Engineer: The target is gas vesicle protein F (GvpF) from Haloferax mediterranei: MSDNLYTYGVIEQEDIELEIDGVAGAERVYTVDYRTLSAVVSDIDTTDPERTDEDVQVHNTVLQHVLEYDGGRTVVPMSFGMAFKNGRTLKGVMRGARRALRSALNDIEGTVELGVKIITSSEGGVSHDAIRADIGDRLSELSINETENDLFSDRLVVNKSYLVARDRRDDFDAAIDTIEEEYGDELTVQYTGPWAPYNFVDIHIGADQQRGR

The starting antibody Fv, with VH and VL each numbered sequentially: VH: EVQLVESGGGLVKPGGSLRLSCAASGFTFSSYAMSWVRQTPEKRLEWVATISSGGSYTYFPDSVQGRFTISRDNAKNSLYLQMNSLRAEDTAVYYCARQKYYDFWSGYRAFDIWGQGTTVTVSS VL: DIVMTQTPLSLSVTPGQPASISCKSSQSLYHSDGKTYLNWYLQKPGQSPQLLIYEVSNRFSGVPDRFSGSGSGTDFTLKISRVEAEDVGVYYCMQGTHRPYTFGGGTKVEIK

Backbone model:
């Protein structure tokens, strides 16, 4: 039996054990503590898990569960494939990254990431600036931060990631509903999340792994 | 047959200007975002510009922002790159590239069709 | 700007043998829409780049199944299960998640 641990993310120290599907057929997700931090992990029989569409979805589903479980918490998400030989190795990596992890947890405390894409039924773009300004103002007021993504089609008028406090999430949801009602068939909204805030943290766990590539 | 054909490359002095063109055929040009990607003499690939399918939105890296302009004429199935204030480091083969399209919600941000390239040399 | 680091810089491979190319990004390539925009291109001698793999693991149309992509977050791999003479050229990874879009430095694959 291997002692390998697959890591989904890092949270404030908390004992969690969930009997849910994990990466590579794992049936349990639990925490490994290091001081004031906990790594969210599953047991895995390799340190180099194969990336499949199914397991990428499982990874994200686990992060969403942990993000929302039992009142929710702040989650620093790890990239897919962060697996370690044992708990000692994992704790060693957490020790080396402790300041960065703490800083990231503080920066995103009590927040989630939400994705918003909006397309119009109309072709061409002159009125699109007015729509973007209206929707942008309404959603930006409800968010802590935002990232604008490329508009690859003229019918795509909003493509943004939002960092939103949990206590403003219902207001954000309501704003999306109101936008859909006000614009009717003129807009179609794709509203995604909640996600752990991937686009609002710049954490590099396993810097030594990069050097050993 | 899906085709992109660049033209307009040449030799230009530093500080000069040049306009590249790309003629598209074999697909519905107006449905695709388009990009310019350049390859330096050291064989590095660099994204240069993107324009949305209708032409309303353009994007550039800082290295060319304010010096380059991207445009398209969907009636003529043509993409253009206006390059001003050219520098030696702009010397490259310039490729016209189509961004892969999956549906209205997803651009894969991949370049699925490339032209053969046109060479720009910036030299005194 | 996201730095894309490829290793090795070059490979010499006996025909029929496997090849593996690593691409590492300086930050996560996960997008808030739930996707990872990591692509692979091949530039054969004297040709333009061509798309091999998009969104980490999806083979583009017409790409043989001996090519496979894998990885996540910051660490990605392109594998060729049996290298053929037509596979020679320079392989580039590229990220399209965060503007500006950036490419790896390339990996030259040659036949011994």
């Amino acid at each position: 039996m291997s002692d390998n641990l697959y890591t989904y993310g890092v949270i404030e120290q908390e004992d969690i054990e969930l009997e849910i599907d994990g990466v590579a057929g794992a049936e349990r997700v639990y925490t490994v503590d290091y001081r004031t931090l906990s790594a969210v992990v599953s047991d895995i029989d390799t340190t180099d898990p194969e990336r499949t569409d199914e397991d990428v979805q499982v990874h994200n589903t686990v992060l969403q569960h942990v993000l929302e479980y039992d009142g929710g918490r702040t989650v620093v998400p790890m990239s897919f494939g962060m697996a370690f030989k044992n708990g000692r190795t994992l704790k060693g990596v957490m020790r080396g990254a402790r300041r960065a992890l703490r800083s990231a947890l503080n920066d995103i405390e009590g927040t989630v990431e939400l994705g918003v894409k909006i397309i119009t039924s109309s072709e061409g773009g002159v009125s699109h600036d007015a729509i973007r300004a209206d929707i942008g103002d309404r959603l930006s007021e409800l968010s802590i931060n935002e990232t604008e993504n490329d508009l690859f089609s003229d019918r795509l008028v909003v493509n943004k990631s939002y960092l939103v406090a949990r206590d403003r999430r219902d207001d954000f949801d309501a704003a999306i509903d109101t936008i859909e009602e006000e614009y009717g068939d003129e807009l179609t909204v794709q509203y995604t999340g909640p996600w752990a805030p991937y686009n609002f943290v710049d954490i590099h766990i396993g810097a030594d792994q990069q050097r050993g590539r | 047959e899906v085709q992109l054909v660049e033209s307009g490359g040449g030799l230009v002095k530093p500080g000069g200007s040049l306009r590249l063109s790309c003629a598209a055929s074999g697909f519905t040009f107006s449905s695709y975002a388009m990009s310019w990607v350049r390859q330096t003499p050291e064989k590095r690939l660099e994204w240069v510009a993107t324009i949305s399918s209708g032409g309303s939105y353009t994007y550039f890296p800082d290295s060319v922002q304010g010096r380059f302009t991207i445009s398209r004429d969907n009636a003529k199935n043509s993409l253009y790159l206006q390059m001003n204030s050219l520098r030696a480091e702009d010397t490259a083969v310039y490729y016209c590239a189509r961004q892969k399209y999956y549906d209205f919600w997803s651009g894969y941000r991949a370049f699925d069709i490339w032209g053969q390239g046109t060479t720009v040399t910036v030299s005194s | 700007d996201i730095v894309m680091t490829q290793t090795p810089l070059s490979l010499s491979v006996t025909p029929g043998q496997p090849a593996s190319i690593s691409c590492k990004s300086s930050q996560s390539l996960y997008h808030s829409d739930g996707k990872t925009y990591l692509n692979w291109y091949l530039q054969k001698p004297g040709q333009s780049p061509q798309l091999l793999i998009y969104e980490v693991s999806n083979r583009f149309s017409g790409v043989p199944d001996r090519f496979s992509g894998s990885g996540s977050g910051t660490d990605f791999t392109l594998k060729i299960s049996r290298v053929e003479a037509e596979d020679v050229g320079v392989y580039y990874c590229m990220q399209g998640t965060h503007r500006p879009y950036t490419f790896g430095g390339g990996t030259k694959v040659e036949i011994k």

Analyst: Every structure and outcome here is predicted, and none comes from measurement.

Engineer: VH Tyr57 has no assignable contacts, since the starting design docks unreliably. Is VH Tyr57Leu an improvement?

Analyst: No, predicted binding is equally poor. The docking remains uncertain, so the starting design stays.

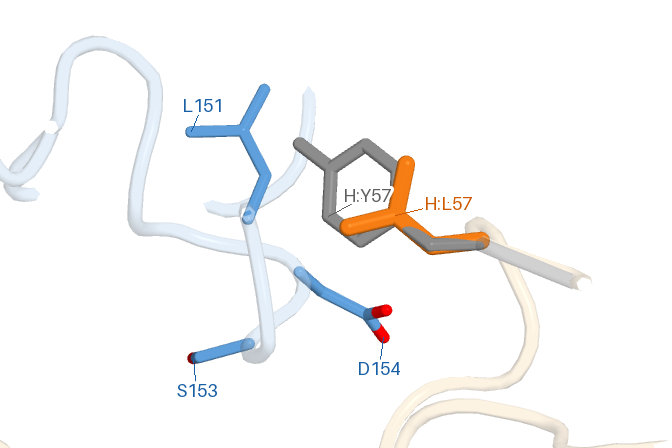
VH Tyr57Leu, with the old binder overlaid on the new pose: old side chain gray, new orange, and target Leu151, Ser153 and Asp154 blue. In every panel, a dashed line is a polar contact in that particular model; the description keeps to bonds found in a majority of the models.

Engineer: Again without reliable starting contacts, is binding preserved, improved or reduced following VH Gln99His/VL Ser28Arg/VL Asp33Tyr?

Analyst: Greatly improved in the prediction, so all three carry forward. VH His99 rests against target Phe152, VL Tyr33 meets target Trp195, and VL Arg28 skims the surface. Aromatic packing may anchor both chains, though no edit is isolated.

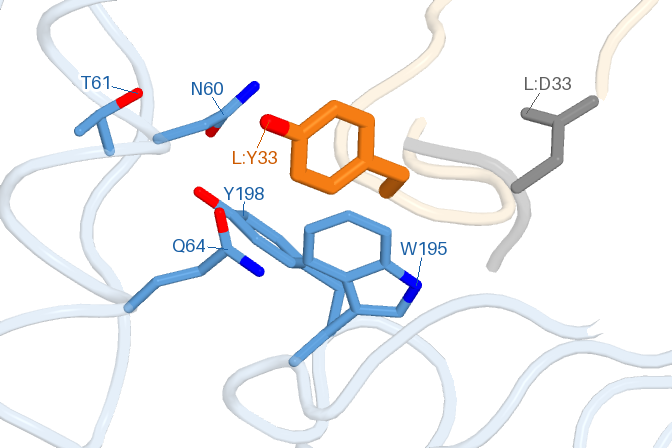
VL Asp33Tyr, with the old binder overlaid on the new pose, beside target Asn60, Trp195 and Tyr198.

Engineer: VH Ser31 has no stable contact, while VL Ser32 hydrogen-bonds to target Asn149 and Ser161. Is VH Ser31Lys/VL Ser32Asn worse than the best design so far?

Analyst: Yes, it is predicted to be worse. The docking becomes uncertain again. Perhaps serine fits that polar VL site better, but either edit could be responsible.

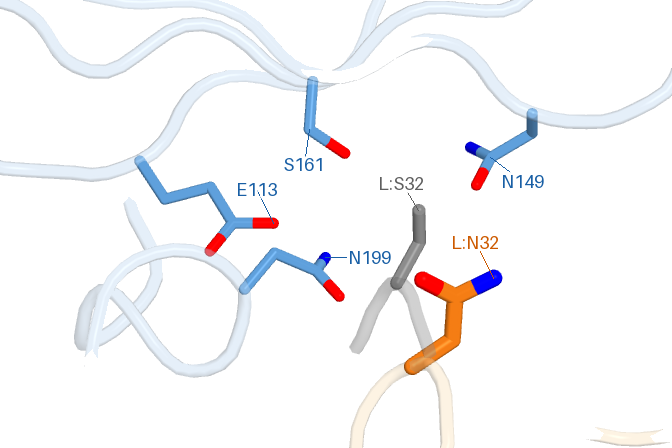
VL Ser32Asn with target Asn149, Ser161 and Asn199.

Engineer: VH Ser35 lacks a steady partner, and VL Gly34 grazes target Arg51 and Tyr198. Could VH Ser35His/VL Gly34Asn weaken the interaction?

Analyst: Unlikely; it is expected to strengthen it greatly, and both edits stay. VL Asn34 hydrogen-bonds to target Asn60 and the Phe80 backbone, packs against Phe80, and bonds to Arg51 through its own backbone. VH His35 only brushes target Phe152, but VH Tyr102 gains packing there. The new amide, both donor and acceptor, plausibly contributes.

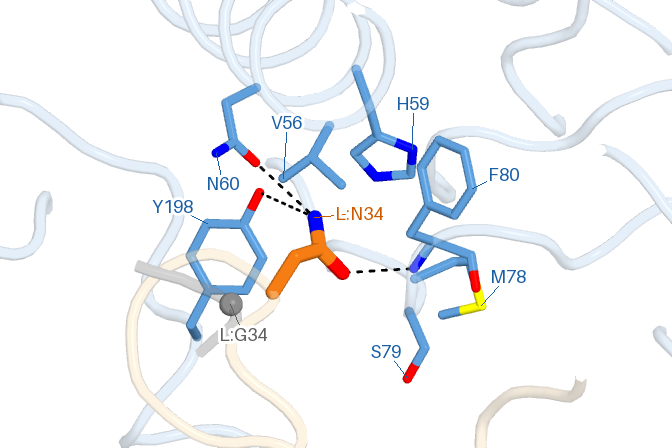
VL Gly34Asn with target His59, Asn60, Ser79 and Phe80.

Engineer: Neither VH Lys100 nor VL Lys35 steadily engages the target. Is VH Lys100Thr/VL Lys35Glu an improvement?

Analyst: No, it is computed to be on par and is dropped. VH Thr100 remains unengaged and VL Glu35 barely reaches target Lys117, probably too loosely for their opposite charges to matter.

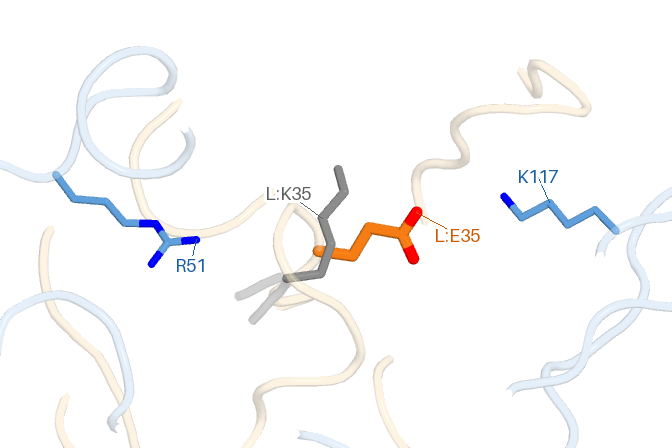
VL Lys35Glu with target Arg51 and Lys117.

Engineer: VH Thr50 packs against target Phe152, and VH Ser106 grazes target Lys117. Is binding preserved, improved or reduced following VH Thr50Ser/VH Ser106Lys?

Analyst: Reduced, as modelled. VH Ser50 only brushes target Phe152, and VH Lys106 finds no stable partner. VH Trp105 loses its backbone bond to target Lys117, and VH Arg109 its salt bridge to target Asp150, so the cost may be spread across the interface.

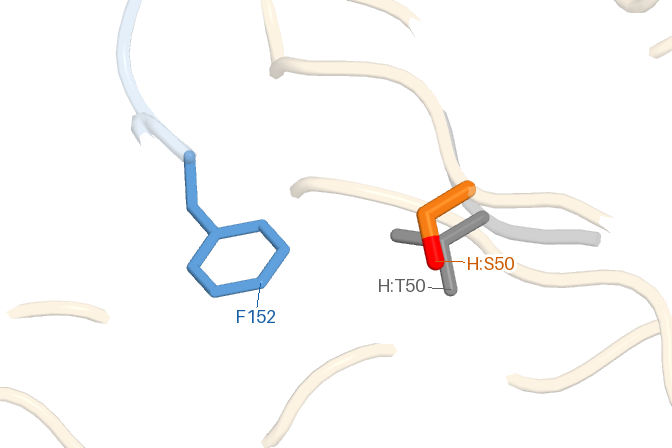
VH Thr50Ser with target Phe152.

Engineer: Is VH Lys100Thr alone, replacing that unengaged lysine, worse than the best design so far?

Analyst: No, predicted binding is comparable, and lysine stays. Threonine makes no lasting contact either, which may explain why little changes.

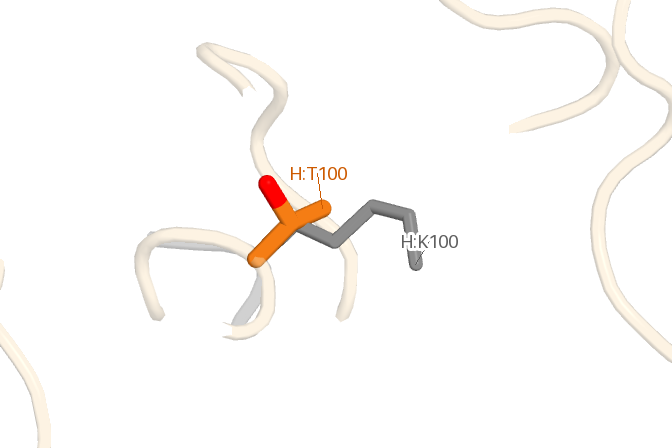
VH Lys100Thr, with no target residue near enough to draw.

Engineer: VH Gly107 and Tyr108, in CDR-H3, have no steady contacts. Could VH Gly107Asp/VH Tyr108His weaken the interaction?

Analyst: Unlikely; a slight strengthening is predicted, and both carry forward. VH Asp107 lies against target Phe152, while VH His108 stays unengaged. The extra packing may help, though the edits are not separated.

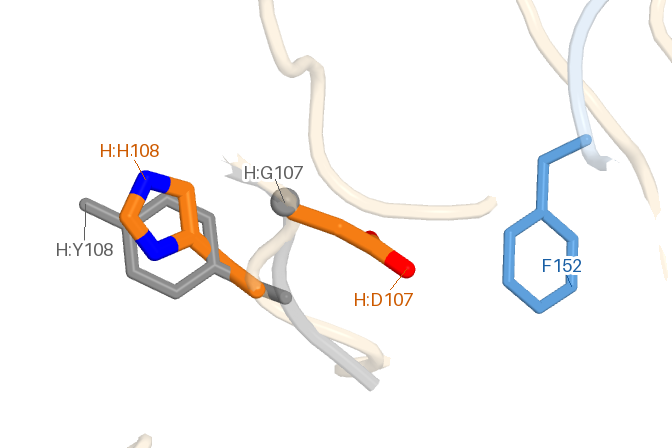
VH Gly107Asp/VH Tyr108His with target Phe152.

Engineer: VL His31 packs against target Asn149 and hydrogen-bonds to it. Is VL His31Phe an improvement?

Analyst: No, it is modelled as on par, so histidine remains. Phenylalanine keeps the packing without the bond. A new backbone bond from VL Ser32 to target Asn199 may compensate.

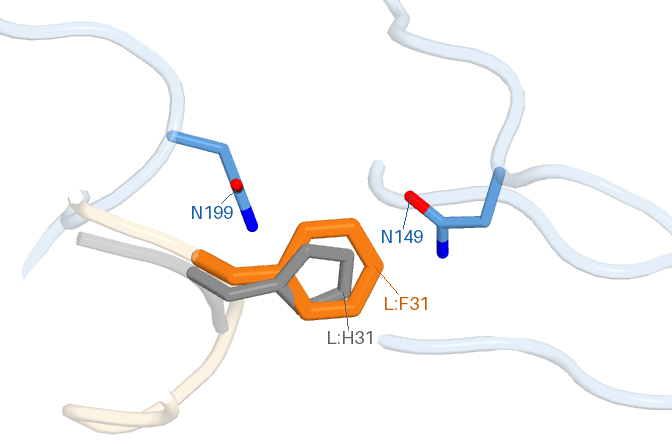
VL His31Phe with target Asn149 and Asn199.

Engineer: VL Glu55 grazes target Arg51, while VL Phe60 and Gly96 lack stable contacts. Is binding preserved, improved or reduced following VL Glu55Trp/VL Phe60Ala/VL Gly96Ala?

Analyst: Reduced, in the prediction. The tryptophan still only grazes target Arg51, and neither alanine engages. VH Tyr57 and Arg109 lose their bonds to target Leu156 and Asp150, suggesting an indirect effect.

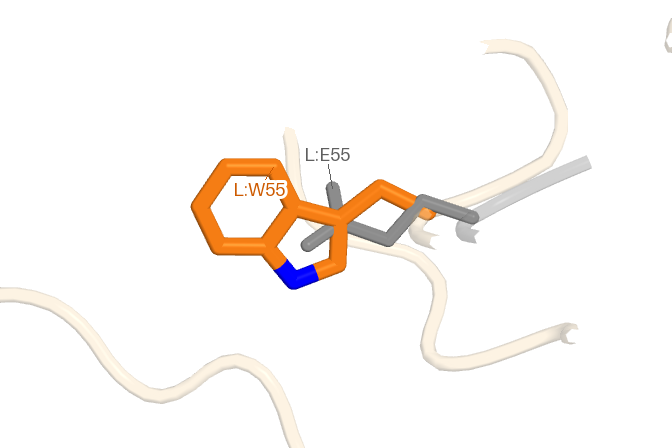
VL Glu55Trp, with no target residue near enough to draw.

Engineer: VL Ser32 now hydrogen-bonds to target Ser161 and Asn199, and VL Asn34 to target Arg51 and Asn60. Is VL Ser32Gln/VL Asn34Gly worse?

Analyst: Yes, predicted binding is worse. VL Gln32 keeps both partners, reaching target Asn199 through its backbone. VL Gly34 retains the backbone bond to target Arg51 but loses Asn60. The missing amide is a plausible cause, though the longer glutamine may contribute.

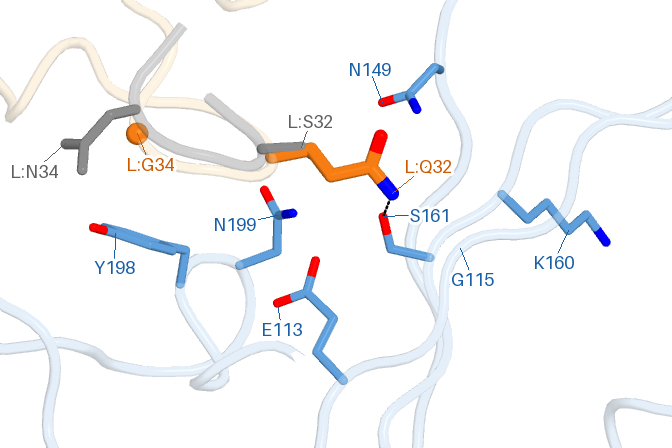
VL Ser32Gln/VL Asn34Gly with target Asn149, Ser161, Tyr198 and Asn199.

Engineer: Given that VH Thr50 rests on target Phe152, could VH Thr50Ser alone weaken the interaction?

Analyst: Unlikely; it is expected to stay similar, and threonine is kept. Serine loosens that contact, but VH His35 and Tyr59 close in on the ring, perhaps compensating. The lost methyl alone therefore doesn't explain the earlier pair's decline.

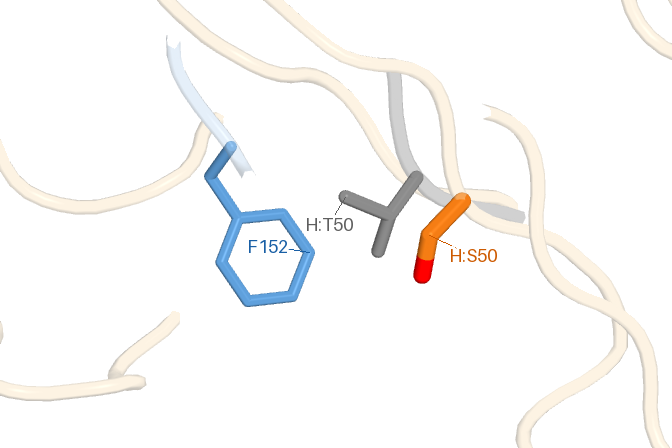
VH Thr50Ser beside target Phe152.

Engineer: VH Ser106 skims target Lys117, and VL Asn58 skims target Asp53. Is VH Ser106Lys/VL Asn58Lys an improvement?

Analyst: Yes, a predicted improvement, and both carry forward. VL Lys58 forms a salt bridge with target Asp53, while VH Lys106 hardly touches target Lys117. The new charge pair is the likelier reason, although it is not isolated.

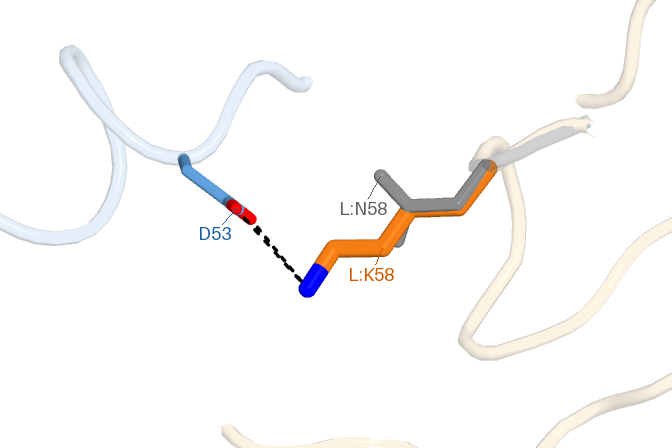
VL Asn58Lys with target Asp53.

Engineer: Framework VH Gln65 has no steady contact, and VL Glu55 sits near the like-charged target Asp53. Is binding preserved, improved or reduced following VH Gln65Lys/VL Glu55Tyr?

Analyst: Reduced, as computed. VL Tyr55 removes the like charge but only brushes target Arg51 and Asp53, and VH Lys65 stays unengaged. VL Ser57 loses its bond to the target Arg51 backbone, yet the contacts give no clear explanation.

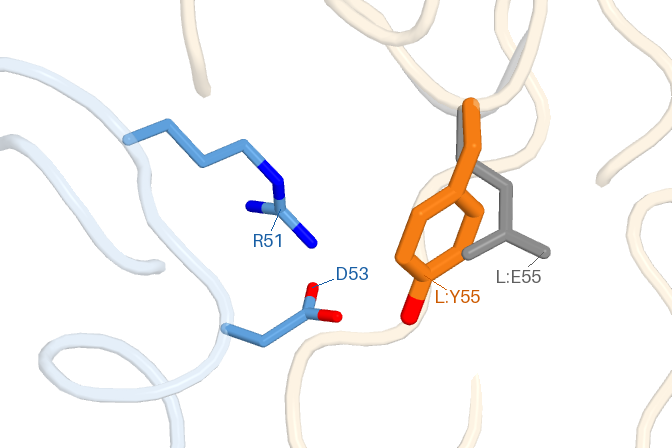
VL Glu55Tyr with target Arg51 and Asp53.

Engineer: VH Ala33 packs against target Phe152, and VH Tyr101 grazes target Ser153. VL Tyr33 bonds to target Asn60 and Trp195, resting on the latter. Is VH Ala33Ile/VH Tyr101Asp/VL Tyr33His worse?

Analyst: Yes, far worse in the prediction. VH Ile33 and VL His33 keep those contacts, but VH Asp101 disengages and VH Ser53 loses its backbone bond to target Asp154. Added bulk or negative charge near this acidic target loop may be responsible.

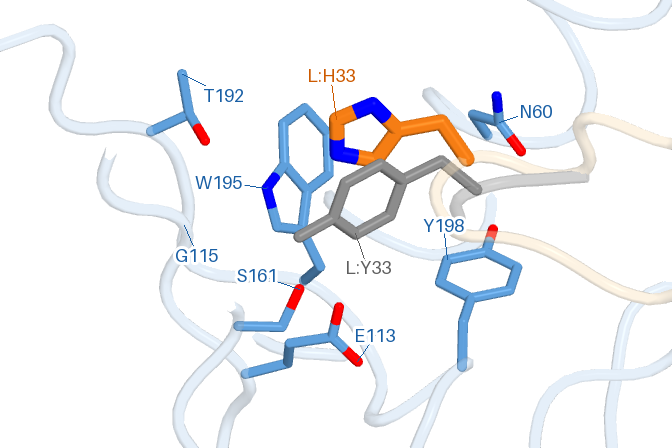
VL Tyr33His with target Asn60, Trp195 and Tyr198.

Engineer: VL Glu55 still lies near target Asp53, and VL Gly96 has no stable partner. Could VL Glu55Tyr/VL Gly96Ala weaken the interaction?

Analyst: Unlikely; modelled binding stays similar, and neither is kept. The tyrosine again brushes target Arg51 and Asp53, and the alanine is unengaged. The VL Ser57 bond disappears here too, so its loss alone probably doesn't explain the earlier setback.

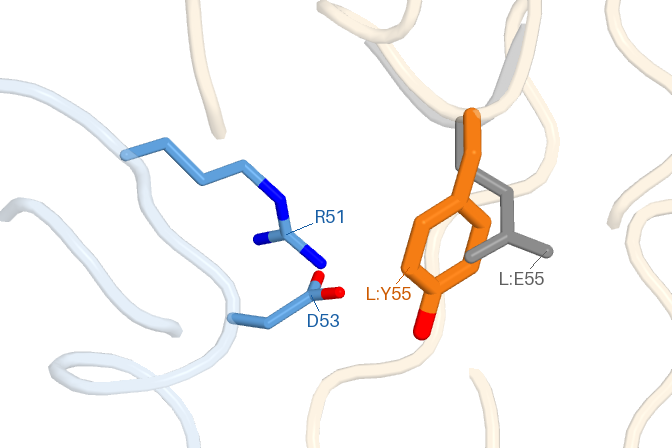
VL Glu55Tyr beside target Arg51 and Asp53.

Engineer: VH His108 lacks a steady contact, while VL Arg28 hydrogen-bonds to the target Val201 backbone. Is VH His108Lys/VL Arg28His an improvement over the best design so far?

Analyst: No, it is predicted to be on par and is dropped. VH Lys108 grazes target Phe152, and VL His28 skims target Val201, Ile203 and His204. A new salt bridge from VH Asp107 to target Lys117 may offset the lost bonding.

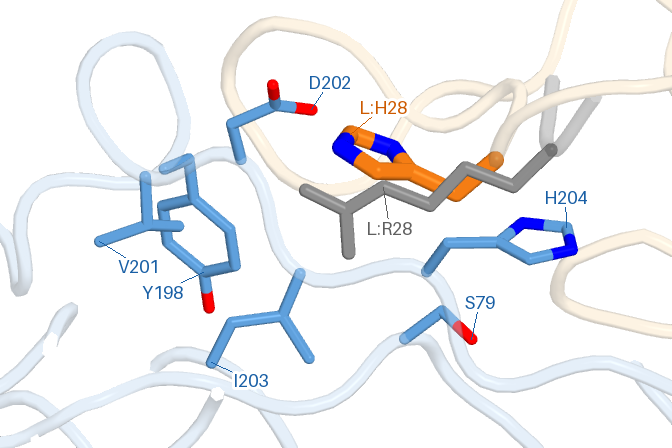
VL Arg28His with target Val201, Ile203 and His204.

Engineer: Which design is best overall?

Analyst: The one combining VH Ser35His/Gln99His/Ser106Lys/Gly107Asp/Tyr108His with VL Ser28Arg/Asp33Tyr/Gly34Asn/Asn58Lys. It has a confidently modelled interface and is predicted to bind far better than the start: VH: EVQLVESGGGLVKPGGSLRLSCAASGFTFSSYAMHWVRQTPEKRLEWVATISSGGSYTYFPDSVQGRFTISRDNAKNSLYLQMNSLRAEDTAVYYCARHKYYDFWKDHRAFDIWGQGTTVTVSS VL: DIVMTQTPLSLSVTPGQPASISCKSSQRLYHSYNKTYLNWYLQKPGQSPQLLIYEVSKRFSGVPDRFSGSGSGTDFTLKISRVEAEDVGVYYCMQGTHRPYTFGGGTKVEIK

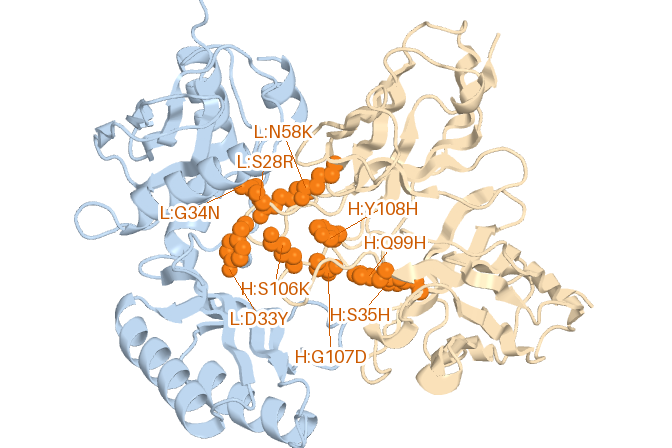
The final complex, with the target pale blue, the binder pale orange and side chains that differ from the start as orange spheres.

Engineer: What does this target want from a binder?

Analyst: The predictions favor surrounding target Phe152 with compact VH Ala33 and Thr50, along with VH His99, Asp107 and Arg109. Nearby, target Asp154 takes hydrogen bonds from the serines and glycines of CDR-H2, and target Asp150 pairs with VH Arg109 and VL Arg99. Aromatic VH Phe104 and Trp105 cover target Ile119.

On VL, they favor a small polar residue at 32, tyrosine at 33 against target Trp195, an amide at 34 for target Asn60 and Phe80, and a positive charge at 58 facing target Asp53. Because these preferences come from combined edits, individual credit remains uncertain.

They disfavor combinations that add bulk and negative charge around the target Phe152 loop, or that enlarge VL Ser32 and remove the VL Asn34 amide. Aromatics at VL 55 and threonine at VH 100 bring no predicted gain.